The target is the Apea-like HEPN domain-containing protein from Candidatus Terrybacteria.

Target sequence: MVLAGTSEVNQDFKERIAWWYFKLSNVKLKIWQDPWLDFMLCWMIFDAYLTEISQSGLDCDKLNYFYQNKSDFKDRILAKWNSLSGYAIKLKELSPIQDMRPNSGRMVYLNDENSLEQTFDFVYQIRCNLFHGAKDIKNARDADLVSRGAKFLRFCIDRWMYR

Starting minibinder: MRRRSSSSADKRRWAAFLEIIIQEMVRELKEEEDDDDDDSDRRELIEVIIEFLMFLFKRQFGPDDDDFEKMFADLEAALRR

The predicted pose of the binder on its target:
Amino acid sequence: MVLAGTSEVNQDFKERIAWWYFKLSNVKLKIWQDPWLDFMLCWMIFDAYLTEISQSGLDCDKLNYFYQNKSDFKDRILAKWNSLSGYAIKLKELSPIQDMRPNSGRMVYLNDENSLEQTFDFVYQIRCNLFHGAKDIKNARDADLVSRGAKFLRFCIDRWMYR
Amino acid sequence: MRRRSSSSADKRRWAAFLEIIIQEMVRELKEEEDDDDDDSDRRELIEVIIEFLMFLFKRQFGPDDDDFEKMFADLEAALRR
């Protein structure tokens, strides 16, 4: 089984995602430049990847699998982590962020821009807060978080898609 | 252990967000300079966007949510009017 516990997803899966990713990226729509749309689409691509490699529907299981196992996606971004850490530094400038689920009270920190796990956990929390903060979309800090998260994810997906 | 799974509340929030995004995309496609634009090309692009978002949504929340397929079909039909 190529998908389970391997460093690669099915090639047809990757080619299908790549076809959509590049086709949509070549459409010059103003809304495509919206960081909220950009973040959402990039996260959904990453989440589809996580689902494919982990065979799980639970977000924490998917992320933990990604952290604990080799994968082509992770290998490619780690090979360029010096460049990617610049994006993590930009995210770190807005750390910590509150987990906005009711009754959580939890704060999520990014203190080490060289930590893949901390950085992806931080970006995941931006995604979680996006749904709770969707009614507060005009908040400048939330827009800034989403924009920096989108740039981080876009770089990762580009590395996975190209080289 | 507290889960960060895709709950029913998350699913509804994603659906509302996707609906807004699709409506914004289609509005922008219709607002482009289209004096000489090919309507079939615009329709194909809208369908590609909807198919892509449906594919991603199904992988996020599971393969058999016919209610979402109906929502996307209704949205597509509304956008063609």

All structures and binding outcomes here are computed predictions, and none has been measured.

## Mutant 1

Q: Is the E24R/I49L mutant predicted to outperform the starting design?

A: Yes, and it becomes the running best. In the binder's first helix, Glu24 lay against target Ile31, whereas Arg24 forms a salt bridge with Asp34 and rests on Trp36. In the second helix, Leu49 keeps Ile49's contact with target Leu24 and adds Trp32 and Leu41. Either the charge pairing or the broader hydrophobic fit could explain the gain.

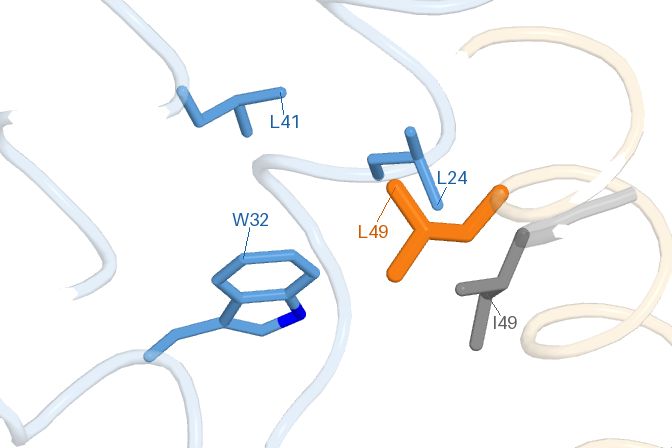
I49L beside target Leu24, Trp32 and Leu41, with the old side chain gray, the new one orange and target residues blue. Throughout, dashed lines are the polar contacts of just the one model drawn; the text follows the consensus of the predictions, so the two can differ.

## Mutant 2

Q: Would L49Y, F52W and L53E help or hurt the interaction?

A: Hurt, and badly: the prediction no longer places the binder reliably. These second-helix positions covered a hydrophobic patch including target Trp20, Leu24, Leu41, Met44 and Ile45. Larger rings may crowd it, and burying a glutamate is costly, but the effects cannot be separated.

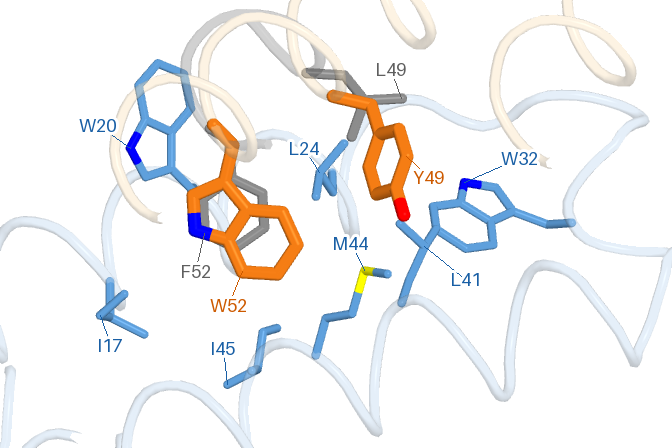
F52W and L49Y near target Trp20, Leu24, Trp32 and Leu41.

## Mutant 3

Q: How do R3N and F55Y alter the modelled interaction?

A: They leave it essentially unaltered. Binder Arg3, in the N-terminal loop, only grazed target Cys60, so Asn3 has little to lose. Tyr55 keeps the phenylalanine's contacts with target Phe13, Arg16, Ile17 and Trp20. Neither mutation is kept.

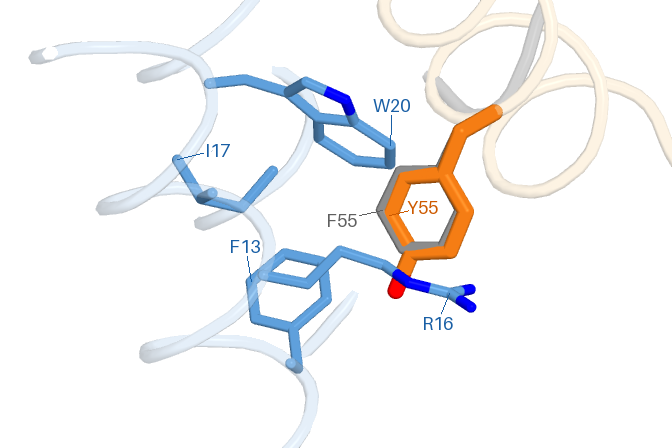
F55Y with target Phe13, Arg16, Ile17 and Trp20.

## Mutant 4

Q: Does Q60I strengthen the binder's hold?

A: Yes, predicted binding strengthens, and this is the new running best. Gln60, on the second helix, only brushed target Asp47, Thr51 and Lys62. Ile60 settles against Met44, Ala48 and Asp47, probably helping by extending the binder's nonpolar face over the first two.

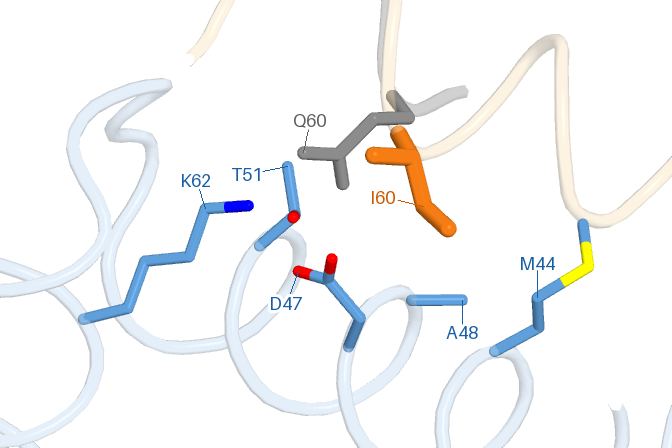
Q60I with target Met44, Asp47 and Ala48.

## Mutant 5

Q: Does R2E/R13G represent an improvement?

A: No, predicted binding is neither better nor worse. Binder Glu2 only skims target Arg101 and Arg106, where Arg2 had no stable contact. Gly13 gives up Arg13's hydrogen bond to the backbone of target Phe131 and most of its packing there, suggesting that this arginine is dispensable.

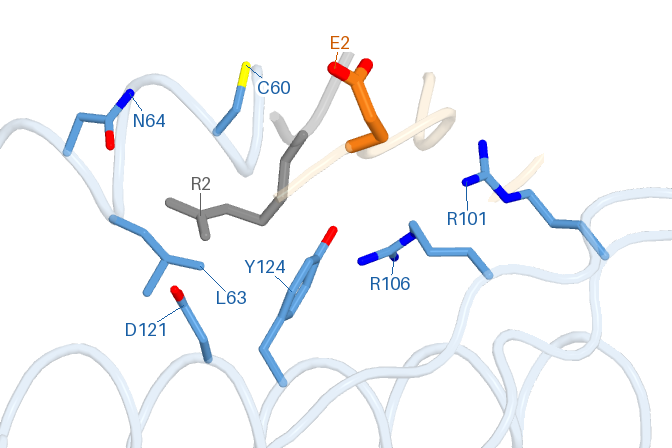
R2E with target Arg101, Arg106 and Tyr124.

## Mutant 6

Q: Is L45F/L49A predicted to outperform the running best?

A: No, it is on par. Binder Ala49 nearly loses target Leu24, while Phe45, a helical turn away, keeps Val27 and trades Lys23 for Leu24 and Trp32. The larger ring may cover what the alanine vacates.

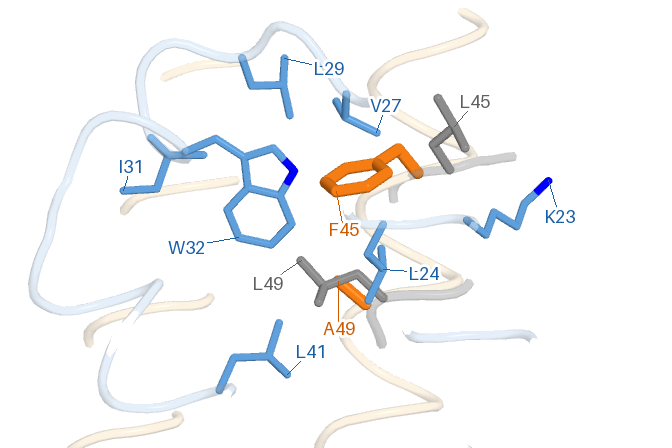
L45F and L49A near target Leu24, Val27 and Trp32.

## Mutant 7

Q: Would R13L, W14L and F55Y help or hurt?

A: They are predicted to help, and all enter the running best. Binder Leu13 loses the arginine's hydrogen bond but stays against target Phe131. Leu14 keeps Met40, Met44 and Phe131 while releasing Trp43, and Tyr55 retains Arg16 and Trp20 but leaves Phe13 and Ile17. Since F55Y made no evident difference in mutant 3, the leucines are plausible contributors, perhaps fitting this hydrophobic surface more comfortably.

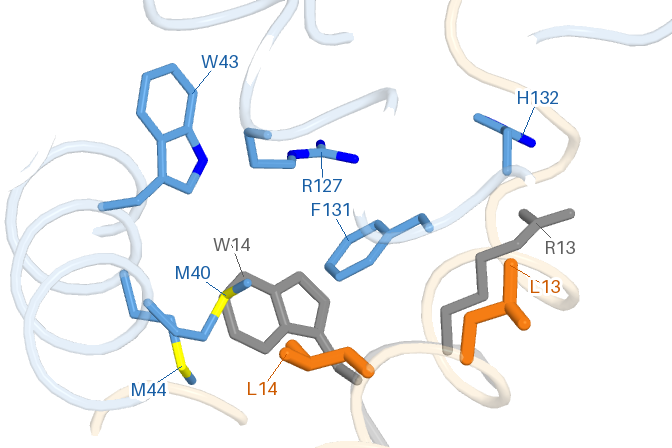
W14L and R13L with target Met40, Trp43, Met44 and Phe131.

## Mutant 8

Q: How do R2E, L14S and V48D alter the interaction?

A: The prediction hardly moves. Binder position 2 stays unengaged, and Ser14 retains only faint contact with target Met40 and Phe131. Asp48 swaps valine's packing against target Lys23 and Leu24 for a salt bridge with Lys23. A gain may offset a loss, though that is untested.

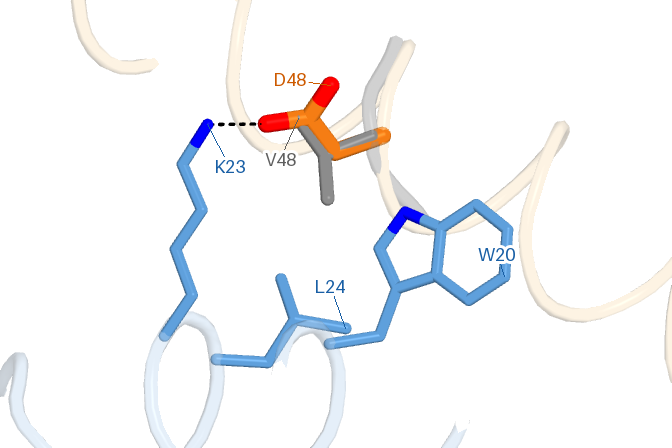
V48D with target Trp20, Lys23 and Leu24.

## Mutant 9

Q: Do A16R, L29V and L45T strengthen the binder's hold?

A: Yes, predicted binding is stronger, and all three are carried forward. Binder positions 16 and 29 make no lasting target contact before or after. Thr45 keeps the leucine's contact with target Leu29 and adds Val27. A small branched side chain may suit this loop, but the contacts cannot apportion the credit.

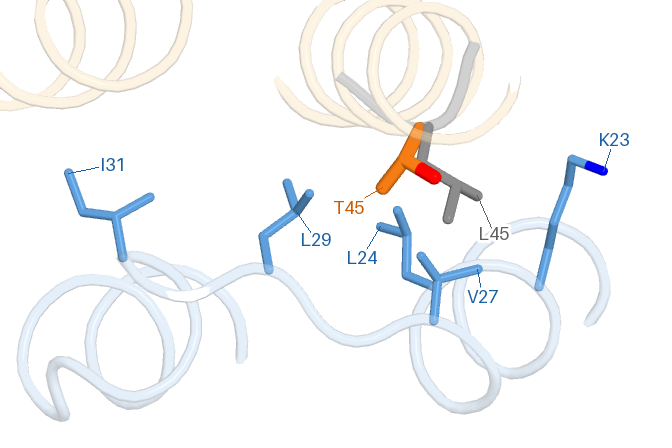
L45T with target Val27 and Leu29.

## Mutant 10

Q: Does L14Y represent an improvement?

A: No, it is a predicted regression. Binder Tyr14 keeps target Met40, Met44 and Phe131 and even hydrogen-bonds to Trp43 and Asp47. Elsewhere, though, binder Ile21 loses target Trp36 and binder Phe57 loses Met44. A bulky ring may unsettle neighboring packing, which would also fit the gain when Trp14 was replaced.

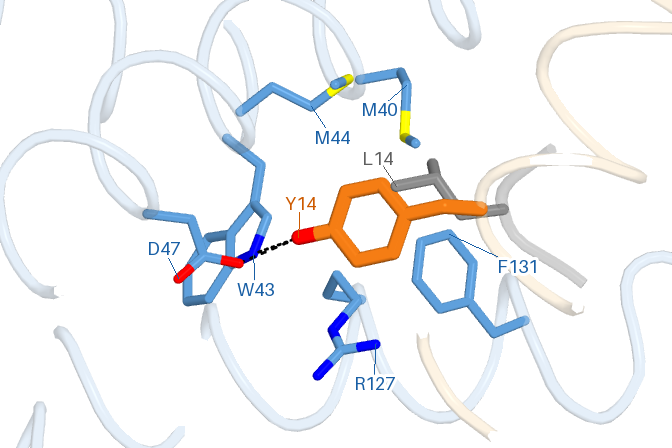
L14Y with target Met40, Trp43, Met44, Asp47 and Phe131.

## Mutant 11

Q: Is V48M predicted to outperform the running best?

A: No, the two are level. Binder Met48 stays against target Lys23 and exchanges Leu24 for Trp19, apparently an even trade of hydrophobic contacts.

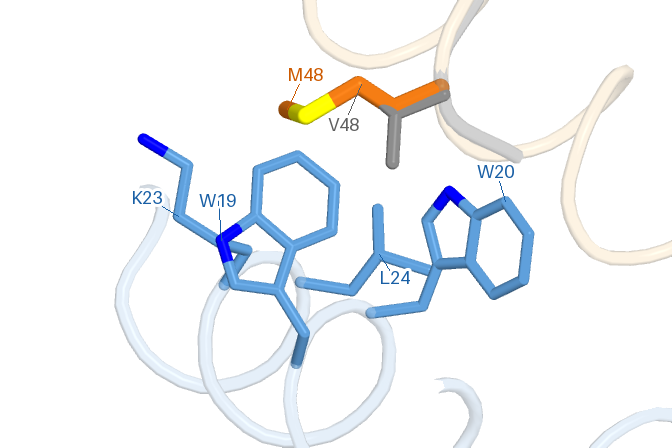
V48M with target Trp19, Lys23 and Leu24.

## Mutant 12

Q: Would E51H help or hurt?

A: Neither, according to the prediction. Glutamate and histidine at binder position 51 both just graze target Trp20, so removing the negative charge probably matters little at this rim.

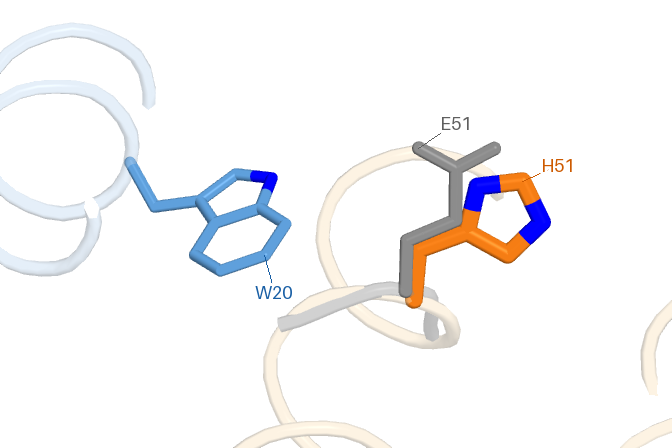
E51H beside target Trp20.

## Mutant 13

Q: How do S7I, E51D and L53I alter the interaction?

A: The predicted interaction is diminished. Binder Ile7 gives the loop a new contact with target Leu58, and Asp51 drops a marginal one with Trp20. Leu53 sat against target Met44, but Ile53 scarcely reaches it or Leu41. That loosening is a likely cause, since isoleucine branches nearer the backbone, though it is not isolated.

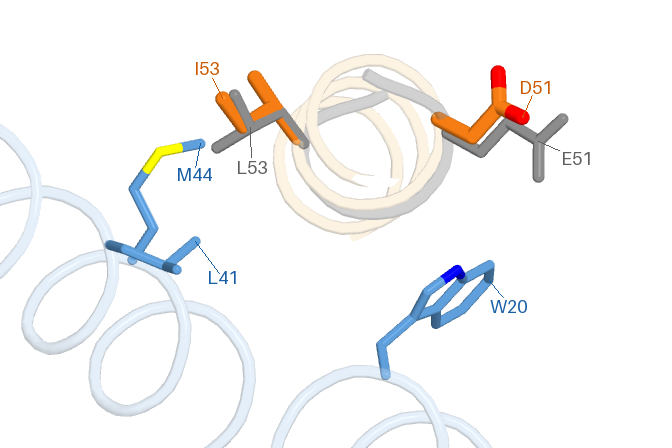
L53I and E51D with target Trp20, Leu41 and Met44.

## Mutant 14

Q: Does L49A strengthen the binder's hold?

A: No, predicted binding gets much weaker. Binder Ala49 touches target Trp32 but loses Leu24, while binder Leu14 and Phe57 come away from target Met40 and Met44, respectively. Mutant 6 tolerated this alanine alongside Phe45. With the small Thr45 there instead, the gap presumably goes unfilled.

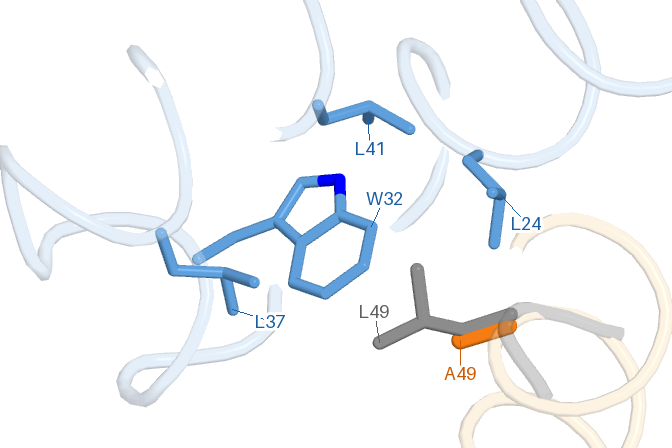
L49A with target Leu24, Trp32, Leu37 and Leu41.

## Mutant 15

Q: Does R3E/M25L/V48M represent an improvement?

A: No, predicted binding is about the same. Binder position 3 remains peripheral. Leu25 loses methionine's contact with target Ile31 and most of that with Leu37, and Met48 keeps Lys23 but not Leu24. These contacts seem to be expendable.

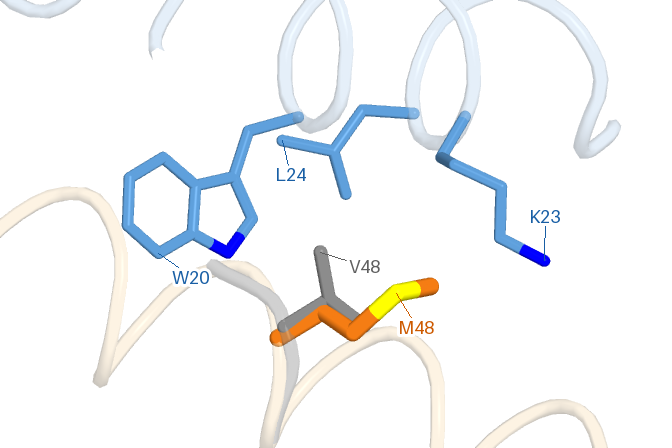
V48M with target Trp20, Lys23 and Leu24.

## Mutant 16

Q: Is F17I/L49E predicted to outperform the running best?

A: No, it falls far short, with no dependable binding arrangement. Binder Phe17 had covered target Trp36 and Met40, and Leu49 had covered Leu24. Removing the ring and placing a charge on a hydrophobic patch could each be responsible.

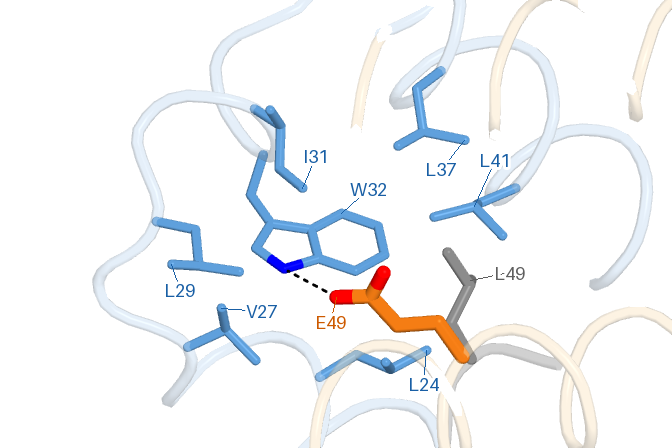
L49E near target Leu24, Trp32, Leu37 and Leu41.

## Mutant 17

Q: Would R3E, Q23K and E51D help or hurt?

A: Neither, in the model. Binder Glu3 loses arginine's glancing contacts with target Cys60 and Tyr124, position 23 stays off the target, and Asp51 skims Trp20 as glutamate did. This makes E51D a less likely cause of mutant 13's decline.

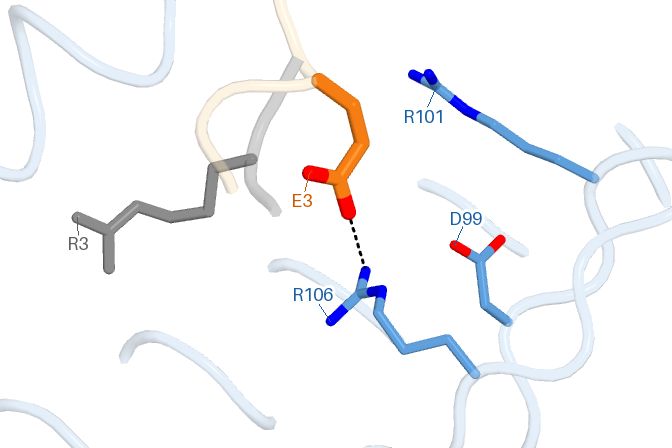
R3E with target Asp99, Arg101 and Arg106, the old binder laid onto the new pose.

## Mutant 18

Q: How does E28R alter the interaction?

A: Predicted binding is effectively unchanged. Binder Glu28 only brushed target Lys30, and Arg28 finds no regular partner, so the charge reversal probably has little to disturb.

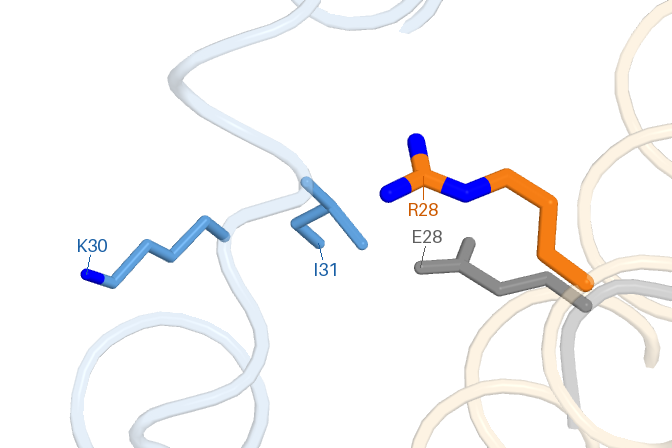
E28R with target Lys30 and Ile31.

## What this target wants

The best design overall is mutant 9, predicted to bind far better than the start, with a confidently modelled interface. It carries R13L, W14L, A16R, E24R, L29V, L45T, I49L, F55Y and Q60I.

Final sequence: MRRRSSSSADKRLLARFLEIIIQRMVREVKEEEDDDDDDSDRRETIEVLIEFLMYLFKRIFGPDDDDFEKMFADLEAALRR

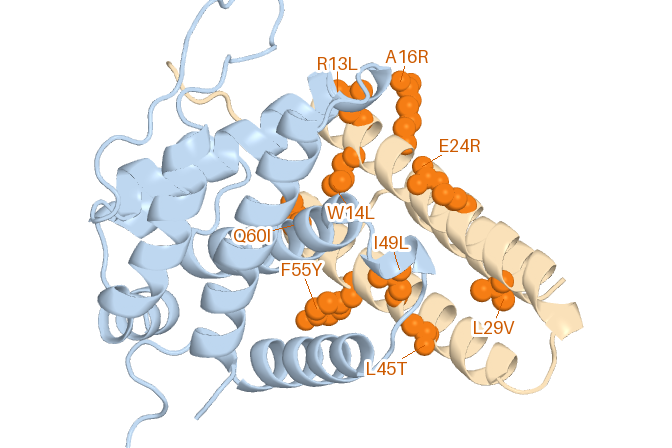
The final complex, with the target pale blue, the binder pale orange and side chains that differ from the start as orange spheres.

The predictions favor two helices presenting a well-fitted hydrophobic face. On the first, binder Leu13 and Leu14 cover target Phe131, with Leu14 and Leu18 meeting Met44, while Phe17 and Ile21 cover Trp36. On the second, Leu49 and Phe52 meet target Leu24, Phe52 and Tyr55 meet Trp20, and Leu53, Leu56, Phe57 and Ile60 gather around Met44. The clearest evidence from single mutations supports leucine over alanine at 49, isoleucine over glutamine at 60, and leucine over tyrosine at 14.

Charges suit the edges, where binder Arg24, Glu44 and Arg59 pair with target Asp34, Lys23 and Glu52, respectively, although none was tested alone. Binder positions 2, 3, 23, 28, 48 and 51 appear tolerant.

The predictions discourage a bulky ring at 14, even one that adds hydrogen bonds, and a small residue at 49 without a large neighbor to compensate. With less certainty, because the mutations came in groups, they also disfavor charges at 49 or 53, larger rings at 49 or 52, and isoleucine at 17 or 53.